# Editing an antibody Fv against a Deinococcus diphosphokinase

The starting design is an antibody Fv modelled against a helix and the neighbouring strands and loops of Deinococcus 2-amino-4-hydroxy-6-hydroxymethyldihydropteridine diphosphokinase.

Target: MSLALIALGGNLGDVVSSFQFALDWLDELGTIQGKSSLYRTIPVGVVDAQEDYLNAVVSLETTLVPEELLEELLNIEHARGRERFIKNGARTLDLDLLAYDDLVLNTERLTLPHPRMWERAFVLKPLGDILPDWVHPLKGQKVWEAVSGLDLEGVELEAEVW

Starting design: VH: QVQLVESGGGVVQPGRSLRLSCAASGFDFSLYGMHWVRQAPGKGLEWVAVIGLSGRHKYYTDSVKGRFTISRDNSKNTLYLQMNTLRAEDTAVYYCARYMIRFGEGKSEYLDVWGKGTTVTVSS VL: DIQMTQSPSSLSASVGDRVTITCRASQSIDYFLNWYQQKPGKAPKLLIYAADNLESGVPSRFSGSGSGTDFTLTISSLQPEDFATYYCQQSFGPPATFGGGTKVEIK

The predicted pose of the binder on its target:
């Protein structure tokens, strides 16, 4: 059994429904050990959109290896995006693998931990909800320590329970 | 030396069946999804099917659903396309391609390695 | 299915010309757009992935741009070896549809 940290994001349609779709699928792949509060953030890299971006982080206990888990995350995104192709054109569900235990990988296909997770308030704030004492395997720093040093402007609690 | 080699093409009559094979070497086949793409004479590329690395996830273009089956044998490093009830419009060069997924700063999905193709001709 | 419309269907240009090929998706595909080159009698070859990332070994005269529905492949200074047909492909989700292709002929 390994613990995977997974970030959820979305800015179109019924985002909470999309996150629940993802959690239902993930629950068949293992045991969800933690689910963060839901946060609202200003979208980064979205062309001219003023739509609210929602973020959450979950931890998943699983027997899947990183490559299998990555394929499952991609298929969840494809399945949810295909259901809305005709009505909406933008992605409504973004799933990122942040970490897999303390594994450090830097291959052509996969970088773990996620190279930008430690600079992103919209990742670290929700991660701190569920795993404040988790230690980044390269930085040697706990999540709560990293959060305390971040500018949290633009990351607002949307819902504690969702 | 990543390499994909297709085989099994030929000339067949309409309504018959043919099985294409794609032999993979130079990489860990079990860690990659695979695609089939075809090209009719003088025409553009047409996506046909994809199979995930475990074989659990499969998708087909509408024109081949119910007639074609994509499969893989990871112990033999081989991808297959079983083509049943062949029609004249299935006449094409068939390529297998490696499905690259990059997961790091961003996500990307593309076909980075292609075979040289195998020709299927369906004619009466 | 996501339709991919490529234009022009063919073009003729001189060595050294700047060439622009466009691809439009029937719905937003974010940045999930790839470009392939196919020379006569050969298999396709990946040029650009995720709209603007140049594949290793591809000359720097090739570039990609765009997001959402409108994408462009640019060849900044056309060379004789660039005679080929170019295809865009969306990778937003299956079916992973291709554009109709653009044949580039060297005058």
């Amino acid at each position: 059994m390994s613990l995977a940290l997974i970030a959820l994001g979305g800015n179109l349609g019924d985002v909470v429904s999309s996150f629940q779709f993802a959690l239902d699928w993930l629950d068949e792949l293992g045991t969800i050990q933690g689910k963060s509060s839901l946060y609202r953030t200003i979208p980064v890299g979205v062309v001219d959109a003023q739509e609210d971006y929602l973020n959450a982080v979950v931890s998943l206990e699983t027997t899947l290896v990183p490559e299998e888990l990555l394929e499952e995350l991609l298929n969840i995104e494809h399945a949810r995006g295909r259901e809305r192709f005709i009505k909406n054109g933008a992605r409504t569900l973004d799933l990122d693998l942040l970490a897999y235990d303390d594994l450090v990988l830097n291959t052509e296909r996969l970088t773990l931990p996620h190279p930008r997770m430690w600079e992103r308030a919209f990742v670290l704030k929700p991660l701190g909800d569920i795993l404040p004492d988790w230690v980044h395997p390269l930085k040697g720093q706990k999540v709560w320590e990293a959060v305390s040093g971040l500018d949290l402007e633009g990351v607002e609690l949307e819902a504690e329970v969702w | 030396q990543v390499q994909l080699v297709e085989s099994g093409g030929g000339v067949v009559q309409p309504g018959r069946s043919l099985r294409l094979s794609c032999a993979a070497s130079g990489f860990d086949f079990s860690l990659y999804g695979m695609h089939w793409v075809r090209q009719a004479p003088g025409k553009g590329l047409e996506w046909v099917a994809v199979i995930g690395l475990s074989g659990r996830h499969k998708y087909y273009t509408d024109s081949v659903k119910g007639r074609f089956t994509i499969s893989r044998d990871n112990s033999k490093n081989t991808l297959y396309l079983q083509m049943n009830t062949l029609r004249a419009e299935d006449t094409a060069v068939y390529y297998c391609a490696r499905y690259m997924i990059r997961f790091g700063e961003g996500k990307s999905e593309y076909l980075d390695v292609w075979g040289k193709g195998t020709t299927v001709t369906v004619s009466s | 299915d996501i339709q991919m419309t490529q234009s022009p269907s063919s073009l003729s240009a001189s060595v050294g010309d700047r060439v622009t090929i466009t691809c439009r998706a029937s719905q937003s595909i974010d940045y999930f757009l790839n470009w392939y080159q196919q020379k006569p009698g050969k298999a396709p070859k990946l040029l650009i992935y995720a709209a603007d990332n140049l594949e290793s070994g591809v000359p720097s005269r090739f570039s990609g741009s765009g997001s959402g529905t409108d994408f462009t492949l640019t060849i900044s200074s056309l060379q004789p070896e660039d005679f080929a047909t170019y295809y865009c492909q969306q990778s937003f989700g299956p079916p992973a549809t291709f554009g109709g292709g653009t044949k580039v002929e060297i005058k």

Numbering is sequential along each chain. Binder residues are marked VH or VL, and unmarked residues are the target's.

CDR-H2 lies along the acidic helical face formed by E67, E68, E71 and E72. CDR-H3 reaches L70 and L74, pairs with the backbone of R109 and T111, and meets E77, D94 and D96. CDR-H1 touches E67 and R109, while VL contacts H78, R82 and R91. All structures and changes in binding described here are computed predictions, not measurements.

## 1. VH G106->M

The starting design is the current lead, and its VH G106 has no steady contact with the target. With methionine there, predicted binding is essentially unchanged. The new side chain also finds no lasting partner, and the edit is not kept.

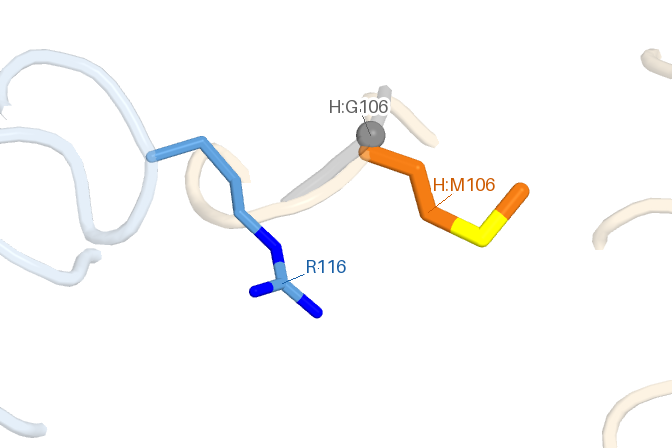
VH G106->M near R116, with the old side chain gray, the new one orange and target residues blue. Dashes in these pictures mark polar contacts in a single prediction; some don't hold up in repeat predictions, and the text doesn't count them.

## 2. VH L53->I

VH L53 rests against E67, E68 and E71, with a backbone hydrogen bond to E71. The isoleucine design ranks level with the current lead, which stays. The isomer reproduces these contacts, probably explaining the tie.

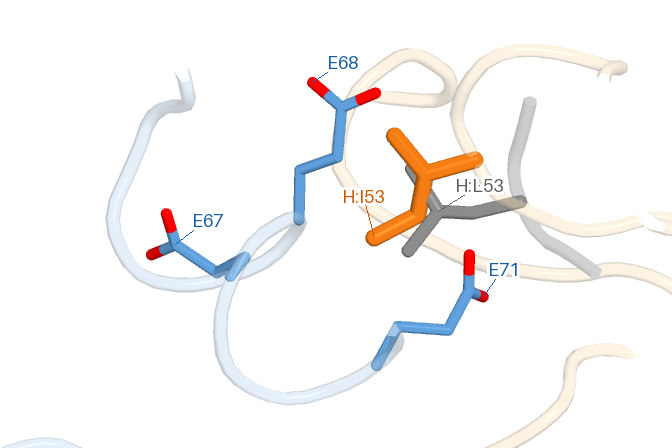
VH L53->I beside E67, E68 and E71.

## 3. VH K107->R

VH K107 forms salt bridges with E77, D94 and D96 and hydrogen-bonds to the L95 backbone, close to the like-charged R91. Arginine is expected to hurt and is rejected. It avoids R91 but loses the D94 bridge, suggesting that lysine's compact ammonium group fits this acidic cluster better than a broad guanidinium.

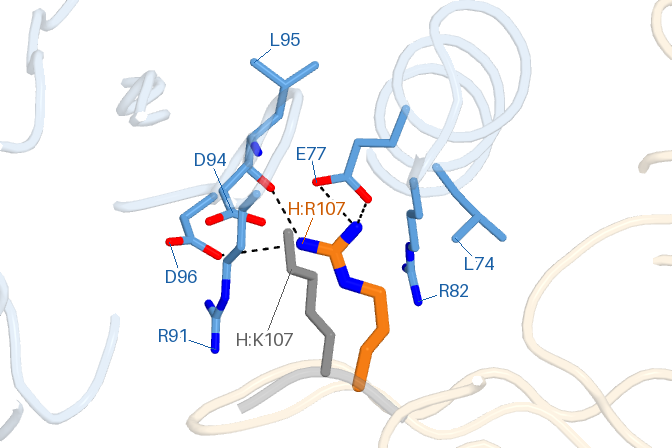
VH K107->R among E77, R91, D94, L95 and D96.

## 4. VH E109->L and VL P94->N

VH E109 touches L74 and hydrogen-bonds to H78; VL P94 rests on H78 and bonds to R82 through its backbone. The pair makes little difference to the prediction and is not adopted. The L74 and R82 contacts survive while both H78 contacts disappear, so the latter may be dispensable or offset by other changes.

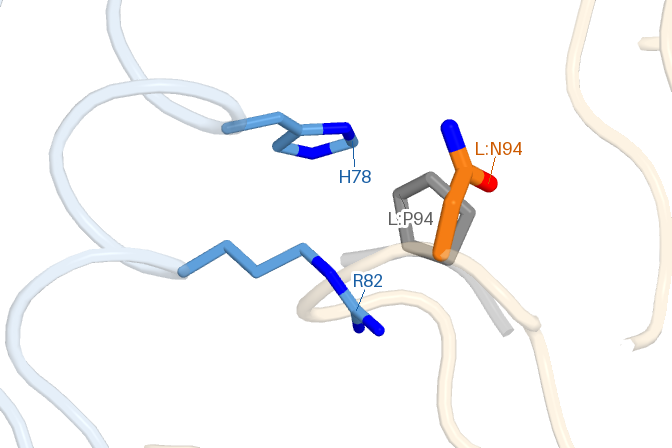
VL P94->N beside H78 and R82.

## 5. VH F103->I and VL F32->M

VH F103 lies against L70 and pairs backbone to backbone with R109 and T111; VL F32 touches R91. Predicted binding is far weaker than for the current lead. Methionine retains R91 and isoleucine adds L110, but the T111 bond and the bridge from VH K107 to D94 are lost. Branching at isoleucine's beta carbon may distort the loop, although neither edit is tested alone.

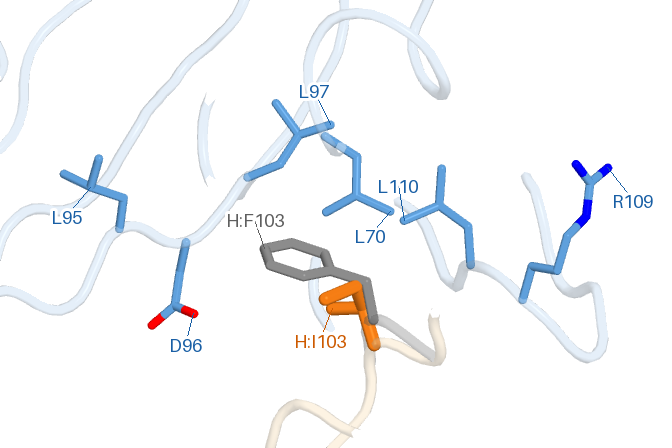
VH F103->I with L70, L97, R109 and L110.

## 6. VH G104->A and VH E109->S

The VH G104 backbone hydrogen-bonds to H114, and VH E109 contacts L74 and H78. This design comes out behind in the prediction. Alanine only grazes the target, serine has no steady partner, and VH F103 loses its T111 bond. The loop may need glycine's flexibility, but the shorter side chain at VH 109 could also be responsible.

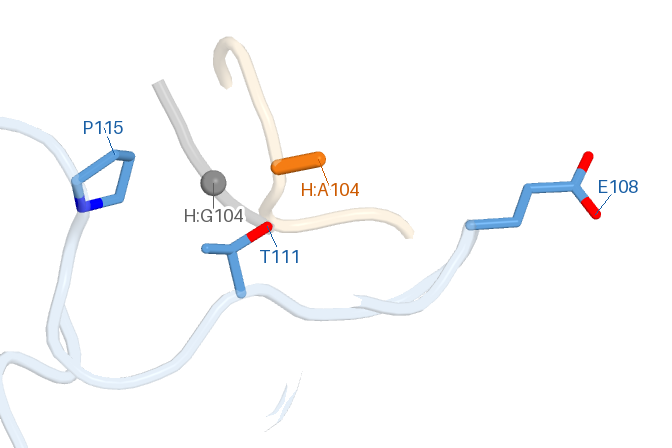
VH G104->A near E108, T111 and P115.

## 7. VH L53->Q and VH E109->D

These edits replace the leucine lying on E67, E68 and E71 and shorten the glutamate that reaches L74 and H78. The design ranks far worse than the current lead. It cannot be placed reliably on the target, so contacts cannot show which edit is responsible.

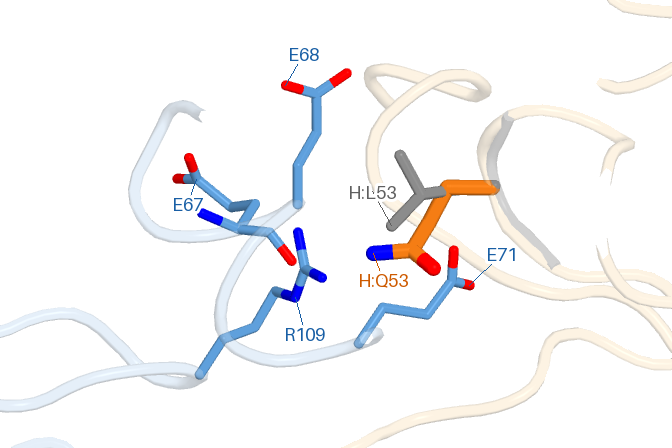
VH L53->Q laid onto the earlier design's pose, beside E67, E68 and E71.

## 8. VL P94->Q

VL P94, which contacts H78 and R82, now changes alone. Predicted binding holds steady, and the current lead remains. Glutamine preserves both contacts, while VL F32 and VL F92 lose their packing against R91, which may therefore contribute little.

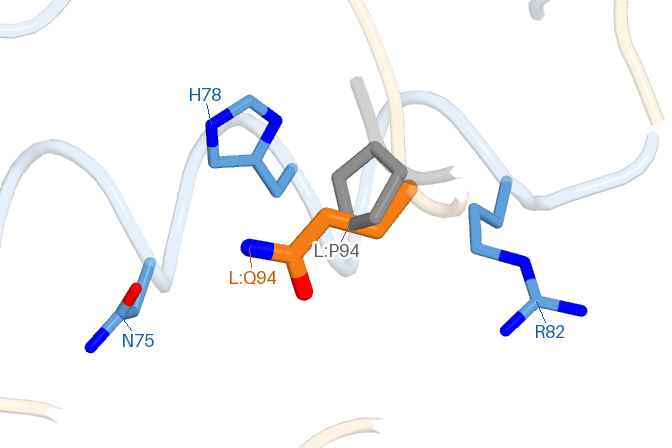
VL P94->Q with N75, H78 and R82.

## 9. VH F103->Y

This edit adds a hydroxyl to the ring lying against L70. The design ranks about the same and is not carried forward. Tyrosine keeps the L70 contact and both backbone bonds, suggesting that the site has room for a polar tip.

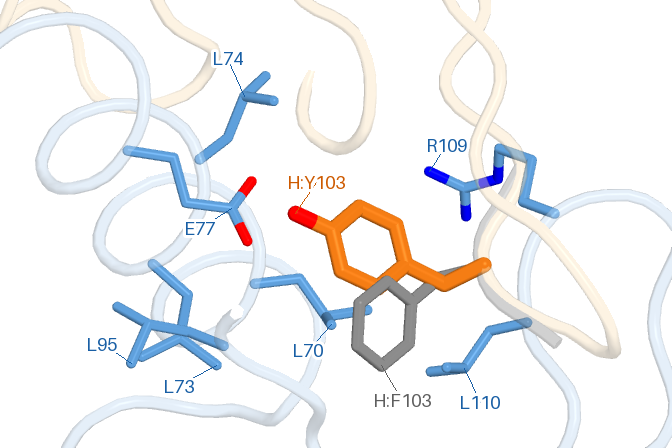
VH F103->Y among L70, L74, R109 and L110.

## 10. VH H57->L and VH I101->E

VH H57 touches W25 and hydrogen-bonds to E72 and N75, while VH I101 rests on L74. The modelled interface deteriorates sharply, leaving no dependable pose. Leucine cannot make histidine's hydrogen bonds, and glutamate would put a charge against a hydrophobic patch on an acidic helix. Either could explain the loss.

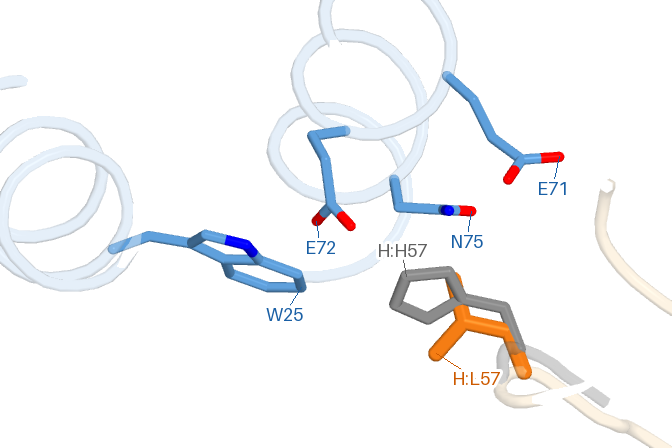
VH H57->L laid onto the earlier design's pose, near W25, E72 and N75.

## 11. VH L53->H and VL F92->V

VH L53 sits on E67, E68 and E71, and VL F92 on R91. Together the edits are expected neither to help nor to hurt, and are set aside. Histidine shifts from E67 to E72 and adds a hydrogen bond to E71; valine contacts F85 and, through its backbone, H78. VH H57 loses its bond to E72, so gains and losses may cancel.

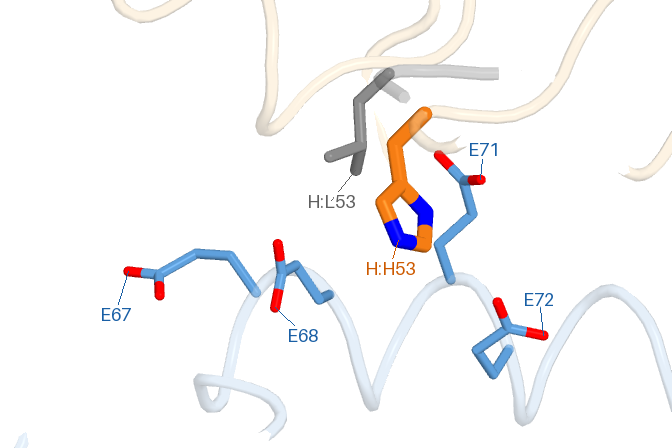
VH L53->H with E67, E68, E71 and E72.

## 12. VH S54->D

VH S54 only brushes E71. With aspartate in its place, predicted binding is much weaker than for the current lead. No reliable pose emerges, but repulsion is a likely cause, since the new carboxylate would face a row of glutamates.

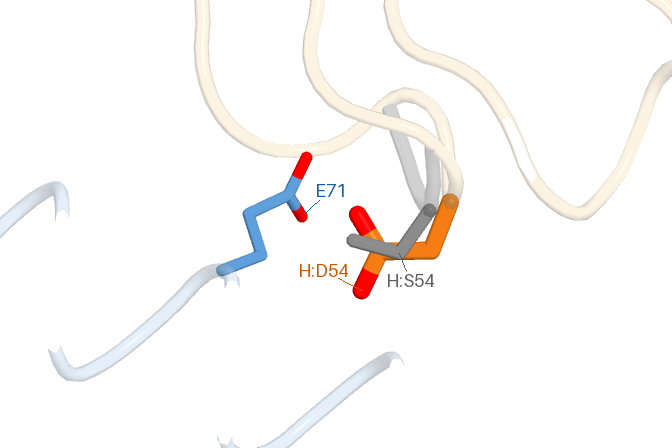
VH S54->D laid onto the earlier design's pose, next to E71.

## 13. VH Y99->N and VH K107->T

VH Y99 makes marginal contact with H78, whereas VH K107 bridges E77, D94 and D96. The design falls far behind in the prediction, and its placement is uncertain. Short, neutral threonine cannot supply those salt bridges, a plausible cause, although the tyrosine may also support the loop.

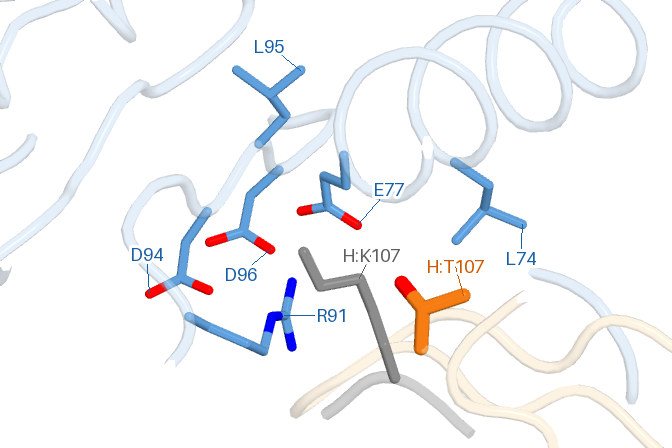
VH K107->T with E77, D94, L95 and D96.

## 14. VH Y32->G and VH F103->T

VH Y32 leans on R109, and VH F103 contacts L70 and the backbone of R109 and T111. Replacing both is expected to hurt greatly, and yields no trustworthy pose. Threonine is beta-branched like the isoleucine of design 5 and may fit poorly for that reason, but removing the VH Y32 ring confounds the comparison.

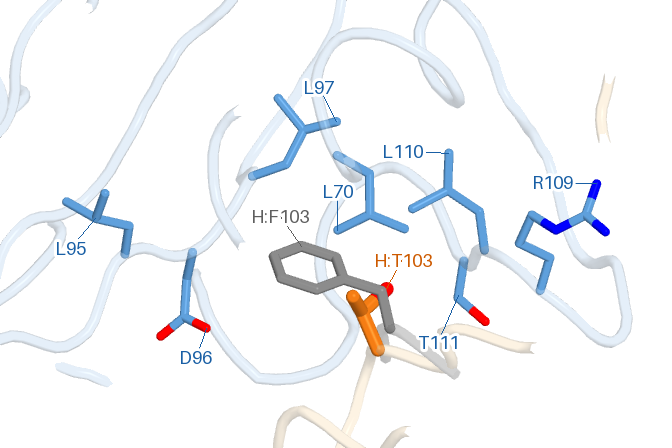
VH F103->T with L70, L97, R109 and T111.

## 15. VH L53->M

Methionine replaces the leucine that contacts E67, E68 and E71. The modelled interface improves, and this design becomes the current lead. Those contacts persist, while VH R56 gains a salt bridge to E68, VH I101 reaches E71 and VL S28 touches N88. A flexible, nonpolar side chain may let the neighbours settle against the helix. Both VH gains also appear in designs that rank no better, however, so contacts explain the result only partly.

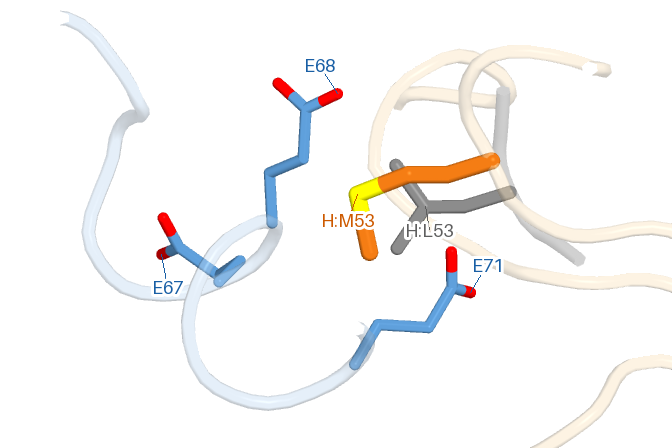
VH L53->M beside E67, E68 and E71.

## 16. VH F103->Q and VL P94->T

In the current lead, VH F103 touches L70 and L74 and pairs with R109 and T111, while VL P94 rests on H78. Predicted binding is stronger, and both edits join VH M53 in the current lead. Glutamine keeps the backbone pairing, nestles among L70, L97 and L110, and hydrogen-bonds to the L97 backbone. Threonine hydrogen-bonds to H78, and VH R102 trades its E108 salt bridge for a bond to that residue's backbone. Glutamine's slender stem and amide tip plausibly suit a leucine-lined site with an available backbone partner, but the credit cannot be divided between the edits.

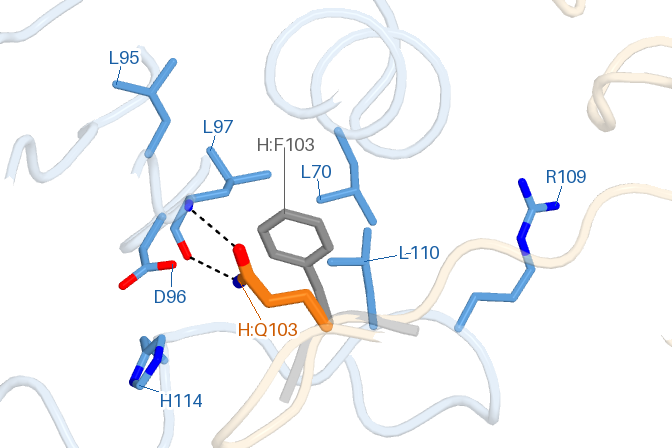
VH F103->Q among L70, L97, R109 and L110.

## 17. VH H57->R

VH H57 now lies against W25 and E72 and hydrogen-bonds to the latter. Arginine comes out even with the current lead in the prediction and is not kept. It retains the packing and forms salt bridges with E28 and E72, but VH R56 loses E72 and VL T94 loses its H78 bond. The two arginines may compete for one carboxylate.

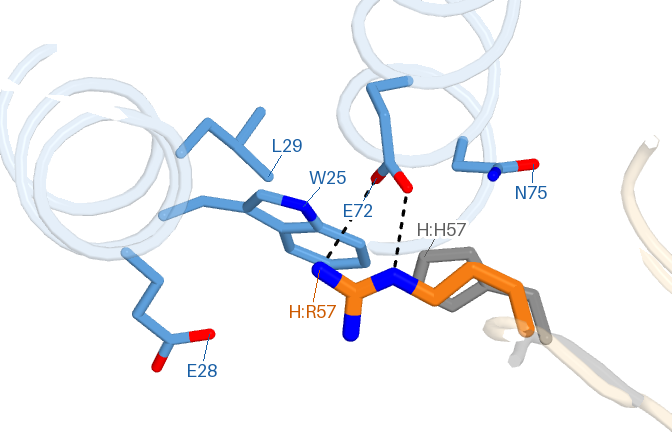
VH H57->R with W25, E28 and E72.

## What the predictions favor

The best design is design 16, carrying VH L53->M, VH F103->Q and VL P94->T. It ranks far better than the start, and its interface is predicted with confidence.

Final design: VH: QVQLVESGGGVVQPGRSLRLSCAASGFDFSLYGMHWVRQAPGKGLEWVAVIGMSGRHKYYTDSVKGRFTISRDNSKNTLYLQMNTLRAEDTAVYYCARYMIRQGEGKSEYLDVWGKGTTVTVSS VL: DIQMTQSPSSLSASVGDRVTITCRASQSIDYFLNWYQQKPGKAPKLLIYAADNLESGVPSRFSGSGSGTDFTLTISSLQPEDFATYYCQQSFGTPATFGGGTKVEIK

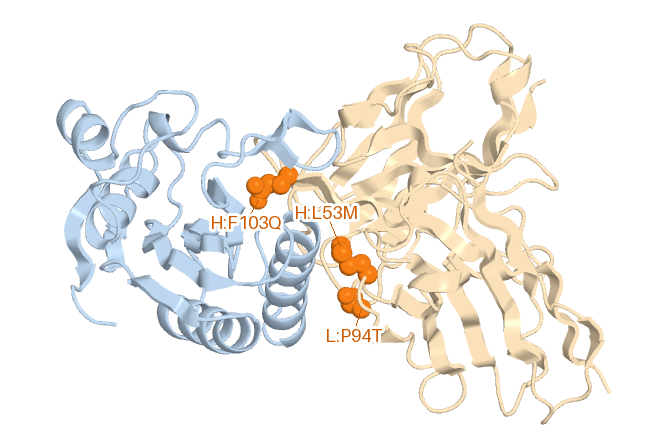
The final complex, with the target pale blue, the binder pale orange and side chains that differ from the start as orange spheres.

CDR-H3 carries much of the modelled interface. The predictions favor lysine at VH 107, facing E77 and D96, over even arginine. At VH 103 they favor preserving the backbone pairing with R109 and T111, as phenylalanine, tyrosine and glutamine do. Glutamine ranks best, in combination with VL T94 bonding to H78. Nonpolar VH I101 covers L70 and L74.

Along the acidic helix, the predictions favor methionine at VH 53, with VH R56 supplying positive charge and VH 57 a hydrogen-bond donor. VL 94 accepts several polar residues.

The clearest thing to avoid is negative charge at VH 54. Paired edits also caution, less conclusively, against an acid at VH 101, beta-branching at VH 103, replacing VH G104, shortening VH E109 and removing the charge at VH 107.